Q: What are the two sequences?

A: The target is a DUF4325 domain-containing protein from Lactococcus, possibly a single domain of it: MRIILNFDKTTSRLAGNPYGKEVYHSQVEDKYINYSEPLTVVFPDNIKKVASSFVQGFFTVLVSKIGYEGIEEKVTIEAGSPKIAEDILGRIR

The starting binder is an antibody Fv: VH: QVQLQQSGAELARPGASVKLSCKASGYTSTKIRLSWVKQRTGQGLEWIGENDLYYGYTYHNEKFRGKATLTADKSSSTAYVQLSSLTSEDSAVYFCARAESFIQLAYWGQGTLVTVSA VL: DVLMTQTPLSLPVSLGDQASISCRSSQSLVNIFGVNALEWYLQKPGQSPKLLIYKVSNRASGVPDRFSGSGSGTDFTLKISRVEAEDLGVYYCFQKVQKPYTFGGGTKLEIK

Predicted complex (target, then binder):
């Protein structure tokens, strides 16, 4: 499953635990219900930085469902550069 | 079973460069992260950095900036460390190690001895 | 950088003794999800290091249950309930909460 996250085109930085939770709830939670399937989460190219508070909020539910092992196995991050993707995953592995 | 095969021992003169390799095999995932670890004779372990072969990301420990350059070839599942401007302080065993899930250094290669002598 | 301090540097024991190794970090090893990102490694003479324990207390595959890890935050302990000859070597703690990842200075477990 591939989910392209939607943000205002002027947004370049994502921060805030409550905001991370809201984005997961509104854009991912109802779509990704079969946790045996791979998930690709796409951060649009206008997103240049993702704070750890956002990562914490965004992944809270999924970590509780499939653990860190499940995130490493099932989740792929796509972003504007490999460094952004690694910064996101590095906070949860 | 996961295996890490490292290149053979190196004997070099001061000021030279060497390039060490680590090939990963026997894995079930295409998401390969390989670390390099230095150990001088009779000393502790130092983490040099890592290659993430899946995302194409490399992290260099700032302590080794200008000394160690980490590169990788995703198609061959091989990581490299190039050691430049060698001195006697670079004489060590260099290990590669592979992450697995949460574990950073789950599997280790056999190590490559680098000896720098005049 | 996170400084990892191990004590003692050398731990002489008799076979069958209990051994205890301390590892302290200069800052918390708790990640953003409340998990302590601490690993323990054993390097036997002439060998590569091998994973013993991850996430403080989880034994790696094939590691005997006489090895146990405990602790949280900045203070961690590895215990060996009955030391055997095959347990001799140098023990390292390792943090992966913050890059660069760092090892403790090592604790040499050796026969009296």
């Amino acid at each position: 499953m591939r989910i392209i996250l939607n943000f205002d085109k002027t947004t370049s930085r994502l921060a805030g635990n409550p905001y991370g939770k809201e984005v997961y709830h509104s854009q991912v939670e109802d779509k990704y219900i079969n946790y045996s399937e791979p998930l690709t989460v796409v951060f649009p190219d206008n997103i240049k930085k993702v704070a750890s508070s956002f990562v914490q909020g965004f992944f809270t539910v999924l970590v509780s469902k499939i653990g860190y092992e499940g995130i490493e196995e099932k989740v792929t991050i796509e972003a504007g550069s490999p460094k952004i993707a690694e910064d996101i995953l590095g906070r949860i592995r | 079973q996961v295996q890490l095969q490292q290149s053979g021992a190196e004997l070099a003169r001061p000021g030279a460069s060497v390039k060490l390799s680590c090939k990963a095999s026997g894995y079930t995932s295409t998401k390969i992260r390989l670390s390099w670890v230095k150990q001088r004779t009779g000393q502790g372990l130092e983490w040099i950095g890592e290659n993430d072969l899946y995302y194409g990301y490399t992290y260099h420990n700032e302590k080794f900036r200008g000394k160690a350059t980490l590169t990788a070839d995703k198609s061959s599942s091989t990581a490299y460390v190039q050691l430049s401007s060698l001195t006697s302080e670079d004489s060590a065993v260099y290990f590669c190690a592979r992450a697995e899930s949460f574990i950073q250094l789950a599997y280790w290669g056999q190590g490559t001895l680098v000896t720098v002598s005049a | 950088d996170v400084l990892m301090t191990q004590t003692p540097l050398s731990l002489p024991v008799s076979l069958g003794d209990q051994a205890s190794i301390s590892c302290r970090s200069s800052q918390s090893l708790v990640n953003i999800f409340g998990v302590n990102a601490l690993e323990w490694y054993l390097q036997k003479p002439g060998q590569s290091p091998k994973l013993l324990i991850y996430k403080v207390s989880n034994r790696a595959s094939g590691v005997p249950d006489r090895f146990s890890g405990s602790g949280s935050g900045t203070d961690f302990t590895l215990k060996i309930s009955r030391v055997e000859a095959e347990d001799l070597g140098v023990y390292y703690c390792f943090q992966k909460v913050q890059k660069p990842y760092t090892f403790g200075g090592g604790t040499k477990l050796e026969i009296k």

Binder residues carry H: for the heavy chain or L: for the light, numbered sequentially along each; target residues have no prefix. Structures and binding effects all come from computation, with nothing measured.

Q: Where does the antibody sit?

A: CDR-L1 lies against a helical, largely hydrophobic patch that includes V55, F59, Y68 and I92. CDR-H2 covers strand residues T76 and I77 and the helix bearing A85, E86 and L89, while CDR-H3 reaches Y68, E69 and R93. Salt bridges involve E69, E86 and R93.

Q: What do H:D52N, H:Y55I and H:Y57W do together in CDR-H2?

A: H:D52 pairs with R93 but sits near the like-charged E86. H:Y55 packs against T76, I77, A85 and L89 and hydrogen-bonds to the I77 backbone; H:Y57 rests on K83 and E86. The modelled interaction gets weaker. The asparagine hydrogen-bonds to E86 and the tryptophan adds P82, but the isoleucine reaches only A85 and E86. Losing the salt bridge and the strand contacts, including H:Y54's with T76, probably outweighs the gains.

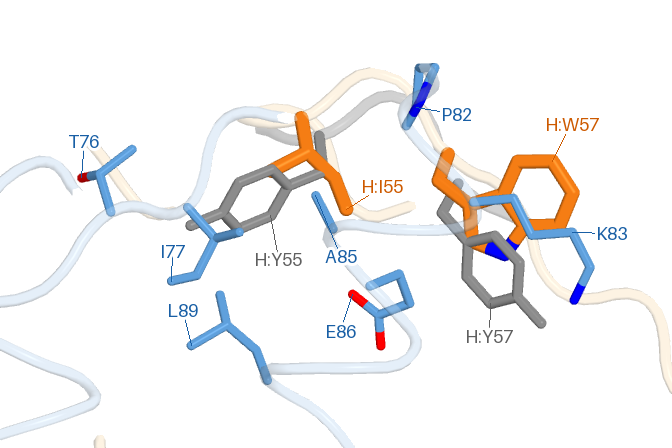
H:Y55I and H:Y57W near T76, I77, P82 and E86, with old side chains gray, new ones orange and target residues blue. These views use one predicted model apiece and draw its polar contacts as dashes; the discussion ignores those that don't recur across predictions.

Q: What about H:Y57F with H:S101W and L:I32W?

A: Besides H:Y57, this changes H:S101 in CDR-H3, which touches E69, and L:I32 in CDR-L1, which lies against V55, Q56 and R91. The variant is expected to be a much weaker binder, and the model cannot place it reliably. Two bulky tryptophans may crowd the interface, though no single mutation can be blamed.

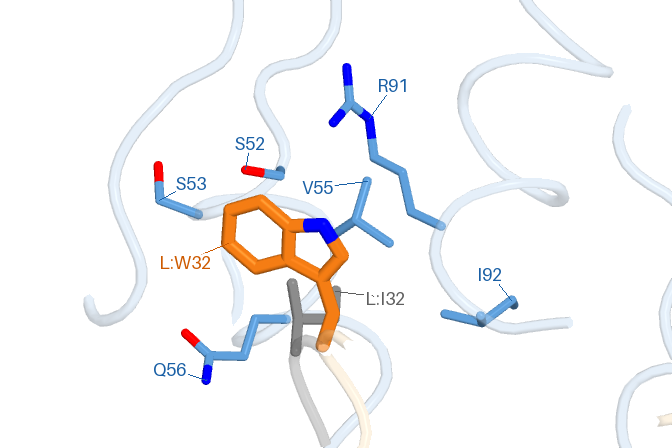
L:I32W overlaid on the earlier design's pose, near V55, Q56 and R91.

Q: And H:G56P alone?

A: This CDR-H2 glycine only grazes P82. With proline, the modelled interaction gets far weaker and the binding position becomes uncertain. Proline restricts the backbone, so it may distort the turn that presents the neighbouring tyrosines.

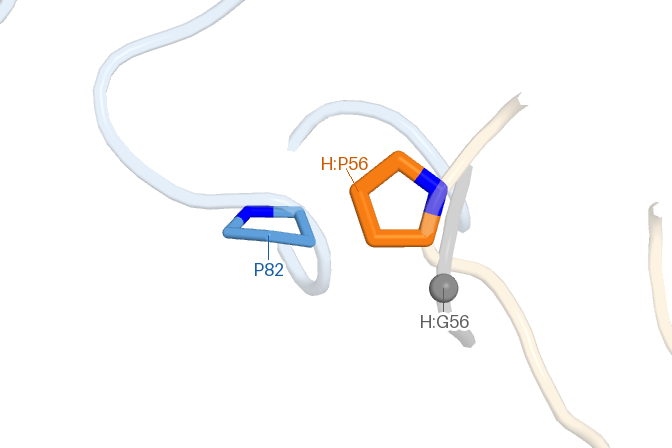
H:G56P beside P82.

Q: How does the combination of H:Y55M, H:Y57R and H:F102Y fare?

A: It replaces the CDR-H2 tyrosines lying across T76, L89 and E86, and adds a hydroxyl to the CDR-H3 ring against Y68 and R93. A much weaker binder is expected. No dependable arrangement emerges; flexible chains may cover the surface less well than rings, but the effects cannot be separated.

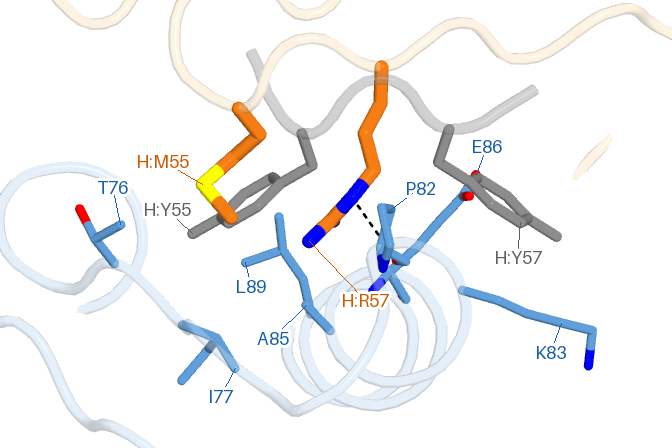
H:Y55M and H:Y57R near T76, I77, E86 and L89.

Q: What happens with L:K99L?

A: L:K99, in CDR-L3, forms a salt bridge with E86. The modelled interaction weakens. Leucine finds no lasting contact, and the acidic H:D52 now presses against E86. The lysine probably helps offset the negative charge gathered there.

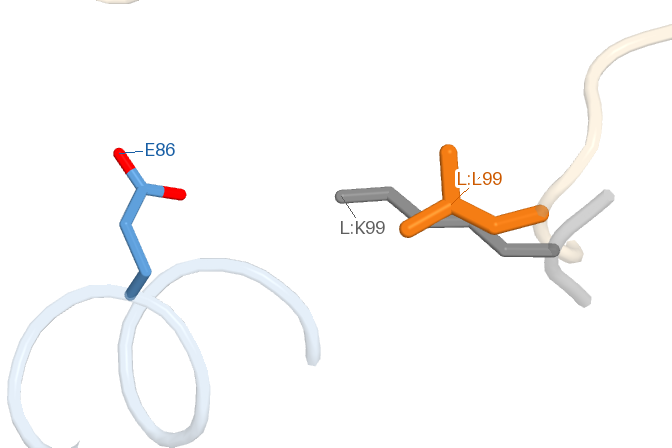
L:K99L beside E86.

Q: Suppose the mutation is L:K99R, alongside H:S101A and L:F33H?

A: The originals contact E86, E69 and, for L:F33 in CDR-L1, a pocket of Q56, F59, V63, Y68 and I92. This variant is expected to bind far more weakly, with no trustworthy placement. A polar histidine in that greasy pocket is a plausible cause, although the other mutations could contribute.

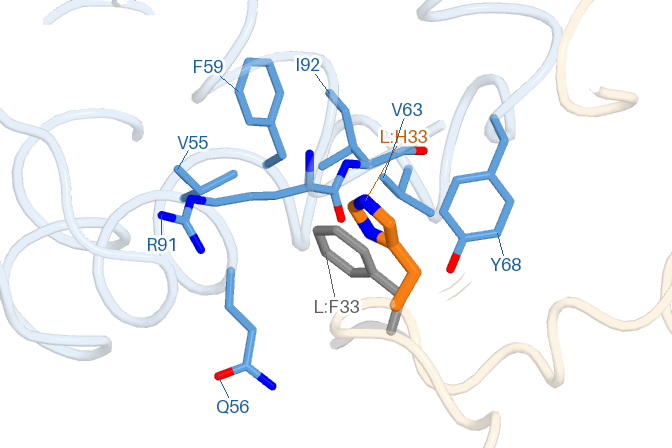
L:F33H overlaid on the earlier design's pose, among F59, V63, Y68 and I92.

Q: What comes of H:Y55Q, H:Y57E and H:S101K?

A: The tyrosines span the strand and the E86 helix, and the serine touches E69. The modelled interaction becomes much weaker, leaving the pose unresolved. Lysine might suit E69, but the variant removes aromatic packing and puts an acid near E86, both likely costs.

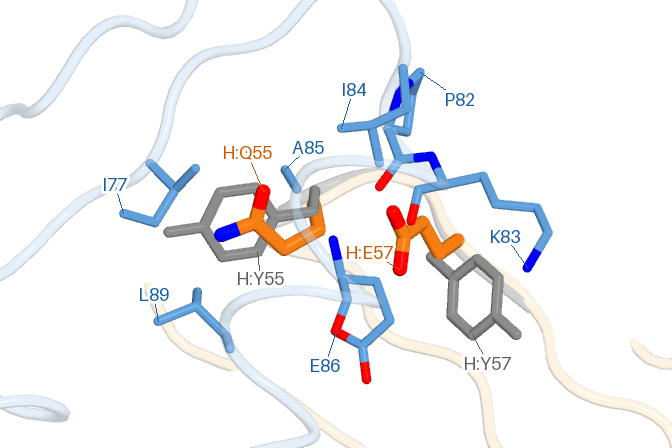
H:Y55Q and H:Y57E overlaid on the earlier design's pose, near I77, A85, E86 and L89.

Q: What does H:Y57F do by itself?

A: It removes just the hydroxyl from the ring resting on K83 and E86. The variant is expected to be a stronger binder and becomes the working design. The ring now lies against P82, A85, E86 and L89, a more hydrophobic seat that probably suits phenylalanine. H:E50 and H:D52 no longer crowd E86 with like charge, and L:N31 gains a hydrogen bond to Y68, though H:Y55 loses its packing on I77. The earlier setback involving this mutation therefore likely came from the tryptophans.

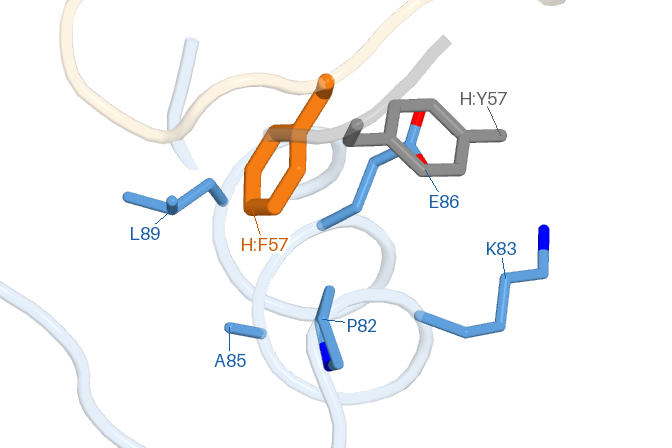
H:Y57F near P82, K83, A85, E86 and L89.

Q: On that background, what about H:S101G, H:Q104G and L:A37R?

A: H:S101 touches E69, while H:Q104 in CDR-H3 and L:A37 in CDR-L1 make no persistent target contact. The modelled interaction gets stronger, and all three join the working design. The arginine hydrogen-bonds to Y68 and packs against it, H:G101 just brushes E72, and H:F102 gains contact with E72. The arginine's reach may help, as may extra freedom in CDR-H3, but the credit belongs to the set.

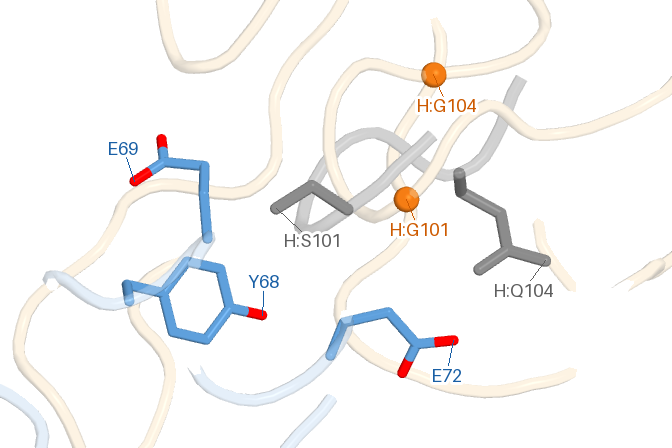
H:S101G and H:Q104G with Y68, E69 and E72.

Q: And L:K96L?

A: This CDR-L3 lysine has only a glancing contact with R93. A stronger binder is expected, so the leucine stays in the working design. It scarcely meets R93 either, and L:R37 stops packing against Y68, so the contacts do not explain the gain. Removing a positive charge near R93 is one possibility.

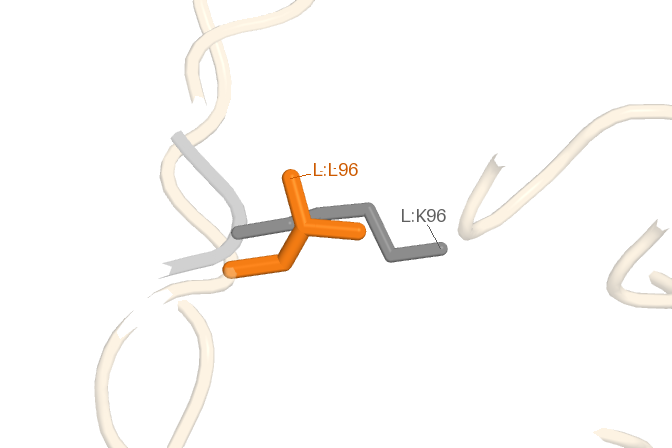
L:K96L, with no target residue close enough to be drawn.

Q: What follows from H:D52K, H:F57D and H:G101S?

A: H:D52 pairs with R93, H:F57 covers the patch from P82 to L89, and H:G101 skims E72. The modelled interaction is far weaker, and the antibody has no well-defined position. Repulsion is a likely contributor, since lysine would face R93 and aspartate would face E86, with the ring's packing gone too.

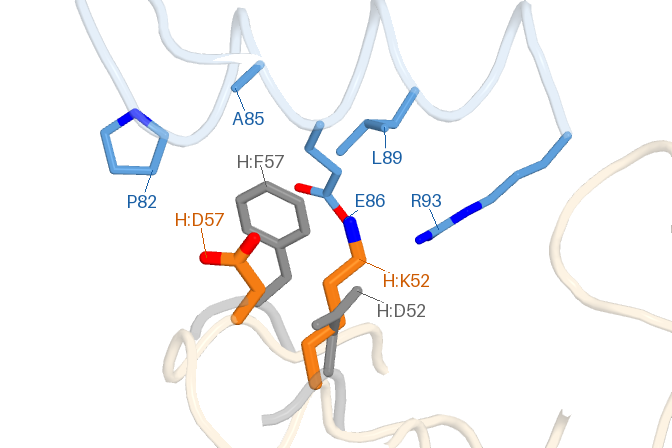
H:F57D and H:D52K overlaid on the earlier design's pose, near E86, L89 and R93.

Q: How about L:N31G?

A: In the working design, this CDR-L1 asparagine hydrogen-bonds to Y68 and the I92 backbone. The variant is expected to be a much weaker binder. Glycine keeps no stable contact with the target. The amide probably anchors the loop beside the hydrophobic pocket, and glycine may also loosen it.

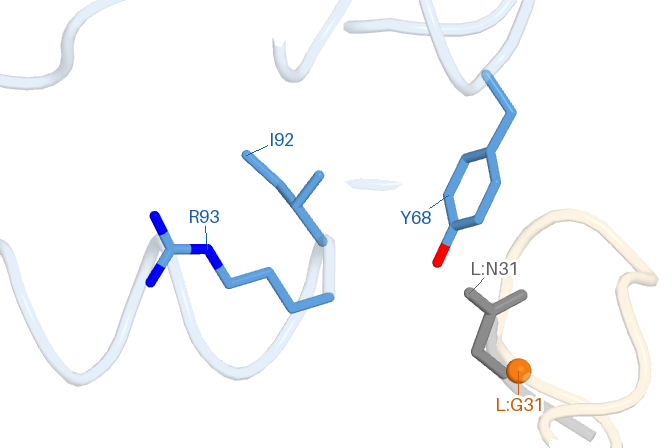
L:N31G near Y68, I92 and R93.

Q: And L:N36T, in the same loop?

A: L:N36 has no consistent contact with the target. The modelled interaction is essentially unchanged, and the working design keeps asparagine. Threonine makes no regular contact either, which probably explains the indifference.

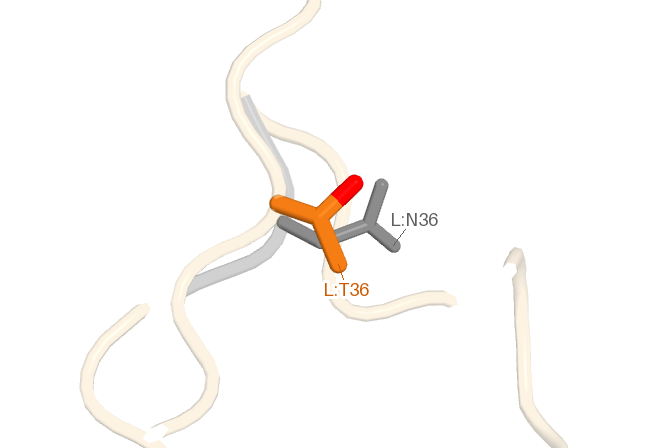
L:N36T, with no target residue near enough to be drawn.

Q: What does L:F33Y do?

A: It adds a hydroxyl to the ring nestled among Q56, F59, V63, Y68 and I92. The modelled interaction gets much weaker, and no convincing pose is found. The pocket probably lacks either room or a hydrogen-bond partner for the hydroxyl.

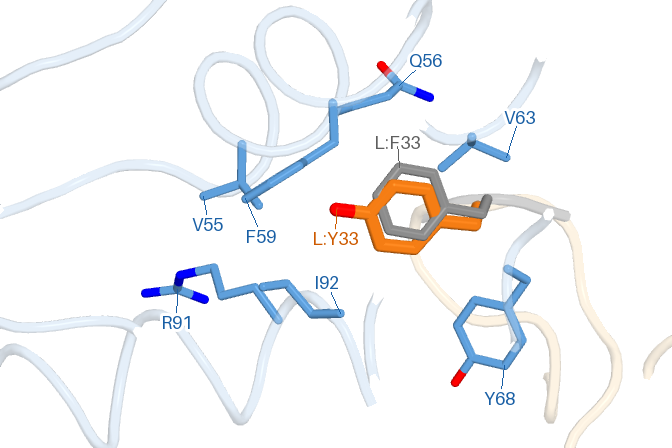
L:F33Y overlaid on the earlier design's pose, among Q56, F59, V63, Y68 and I92.

Q: What about H:F57Y at this stage?

A: This restores the hydroxyl to the ring on P82, A85, E86 and L89. The result is expected to be a weaker binder. Tyrosine shifts back to K83 and E86, H:E50 and H:D52 again approach the like-charged E86, and H:Y54 loses a hydrogen bond to T76, though H:Y55 picks up A85. Both directions of this swap suggest that the hydroxyl keeps the ring out of its hydrophobic seat.

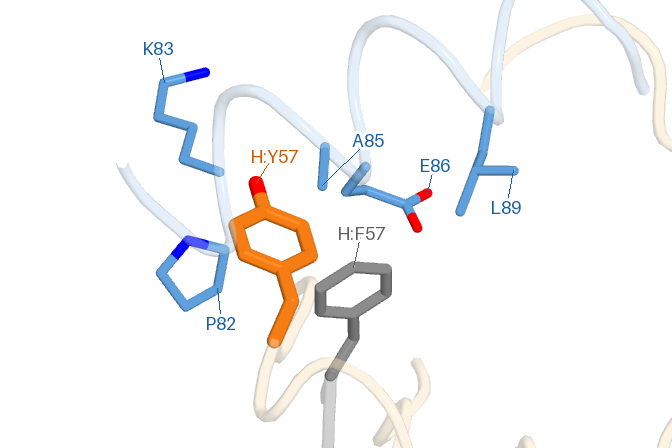
H:F57Y near P82, K83, A85, E86 and L89.

Q: How does L:I32H fare?

A: L:I32 packs against V55, Q56 and R91, and its backbone hydrogen-bonds to Q56. The modelled interaction weakens sharply. Histidine keeps the backbone bond and R91, but trades packing on V55 and Q56 for S52, while L:R37 loses its hydrogen bond to Y68. A branched aliphatic chain seems to fit here better than a ring, consistent with the variant containing tryptophan.

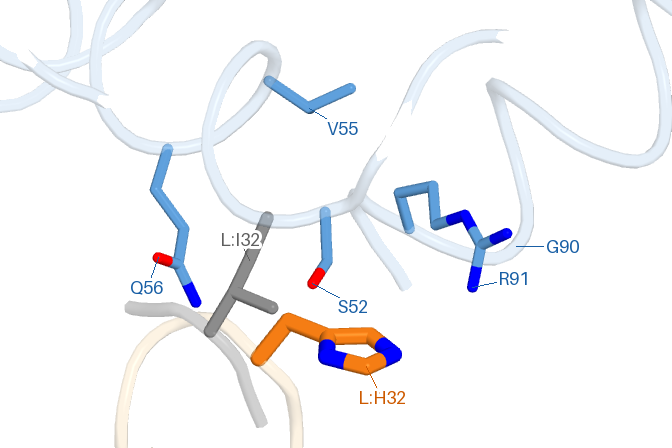
L:I32H near S52, V55, Q56 and R91.

Q: And L:F33V?

A: L:F33 reaches across its pocket from Q56 and F59 to Y68 and I92. With valine, a weaker binder is expected, so phenylalanine stays. Valine touches only Y68, although L:I32 picks up I92. The predicted penalty is smaller than with tyrosine, suggesting that underfilling this pocket costs less than adding polar bulk.

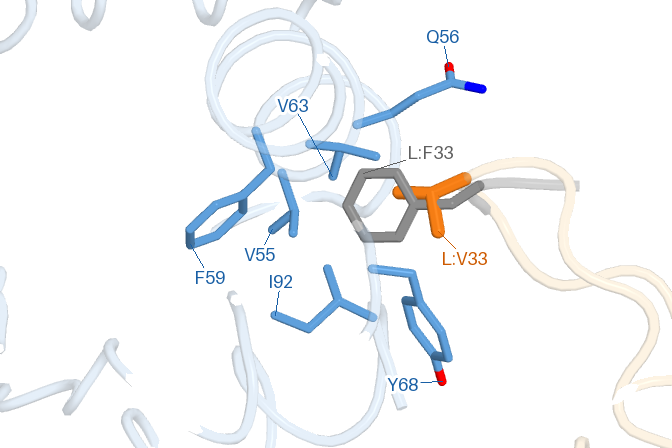
L:F33V among F59, V63, Y68 and I92.

Q: Which design comes out best overall?

A: The one carrying H:Y57F, H:S101G, H:Q104G, L:A37R and L:K96L. It has a confidently modelled interface and is expected to be a much stronger binder than the starting antibody.

Its sequences are: VH: QVQLQQSGAELARPGASVKLSCKASGYTSTKIRLSWVKQRTGQGLEWIGENDLYYGFTYHNEKFRGKATLTADKSSSTAYVQLSSLTSEDSAVYFCARAEGFIGLAYWGQGTLVTVSA VL: DVLMTQTPLSLPVSLGDQASISCRSSQSLVNIFGVNRLEWYLQKPGQSPKLLIYKVSNRASGVPDRFSGSGSGTDFTLKISRVEAEDLGVYYCFQLVQKPYTFGGGTKLEIK

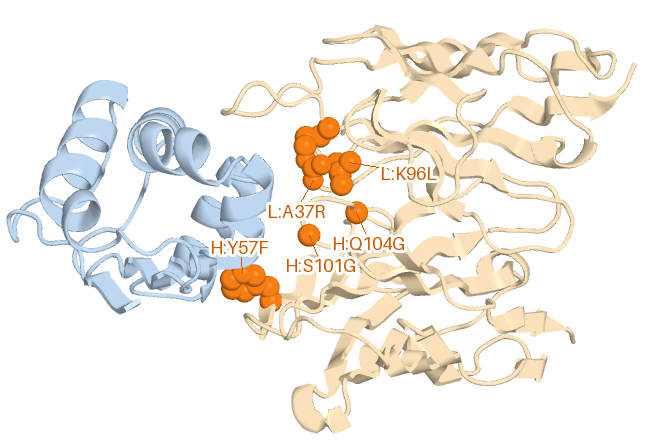
The whole final complex, with the target pale blue, the binder pale orange and side chains that differ from the start as orange spheres.

Q: What does this target want from a binder?

A: The predictions favor hydrophobic anchors on two patches. CDR-L1 wants phenylalanine at L:33 in the pocket of F59, V63, Y68 and I92, isoleucine at L:32 against V55, and an amide at L:31 bonding to Y68 and the I92 backbone. CDR-H2 wants phenylalanine at H:57 over P82, A85 and L89, with glycine kept at H:56.

The favored design also holds the strand through H:K31, H:Y54 and H:Y55, meets Y68 with H:F102 and L:R37, and pairs H:D52 with R93 and L:K55 with E69, though none of these is tested alone. Lysine is preferred to leucine at L:99, and the reverse at L:96.

The predictions argue against a hydroxyl on the ring at L:33 or H:57, a small side chain at L:33, histidine at L:32, glycine at L:31 and proline at H:56. More tentatively, they discourage acids near E86 and positive charges facing R93.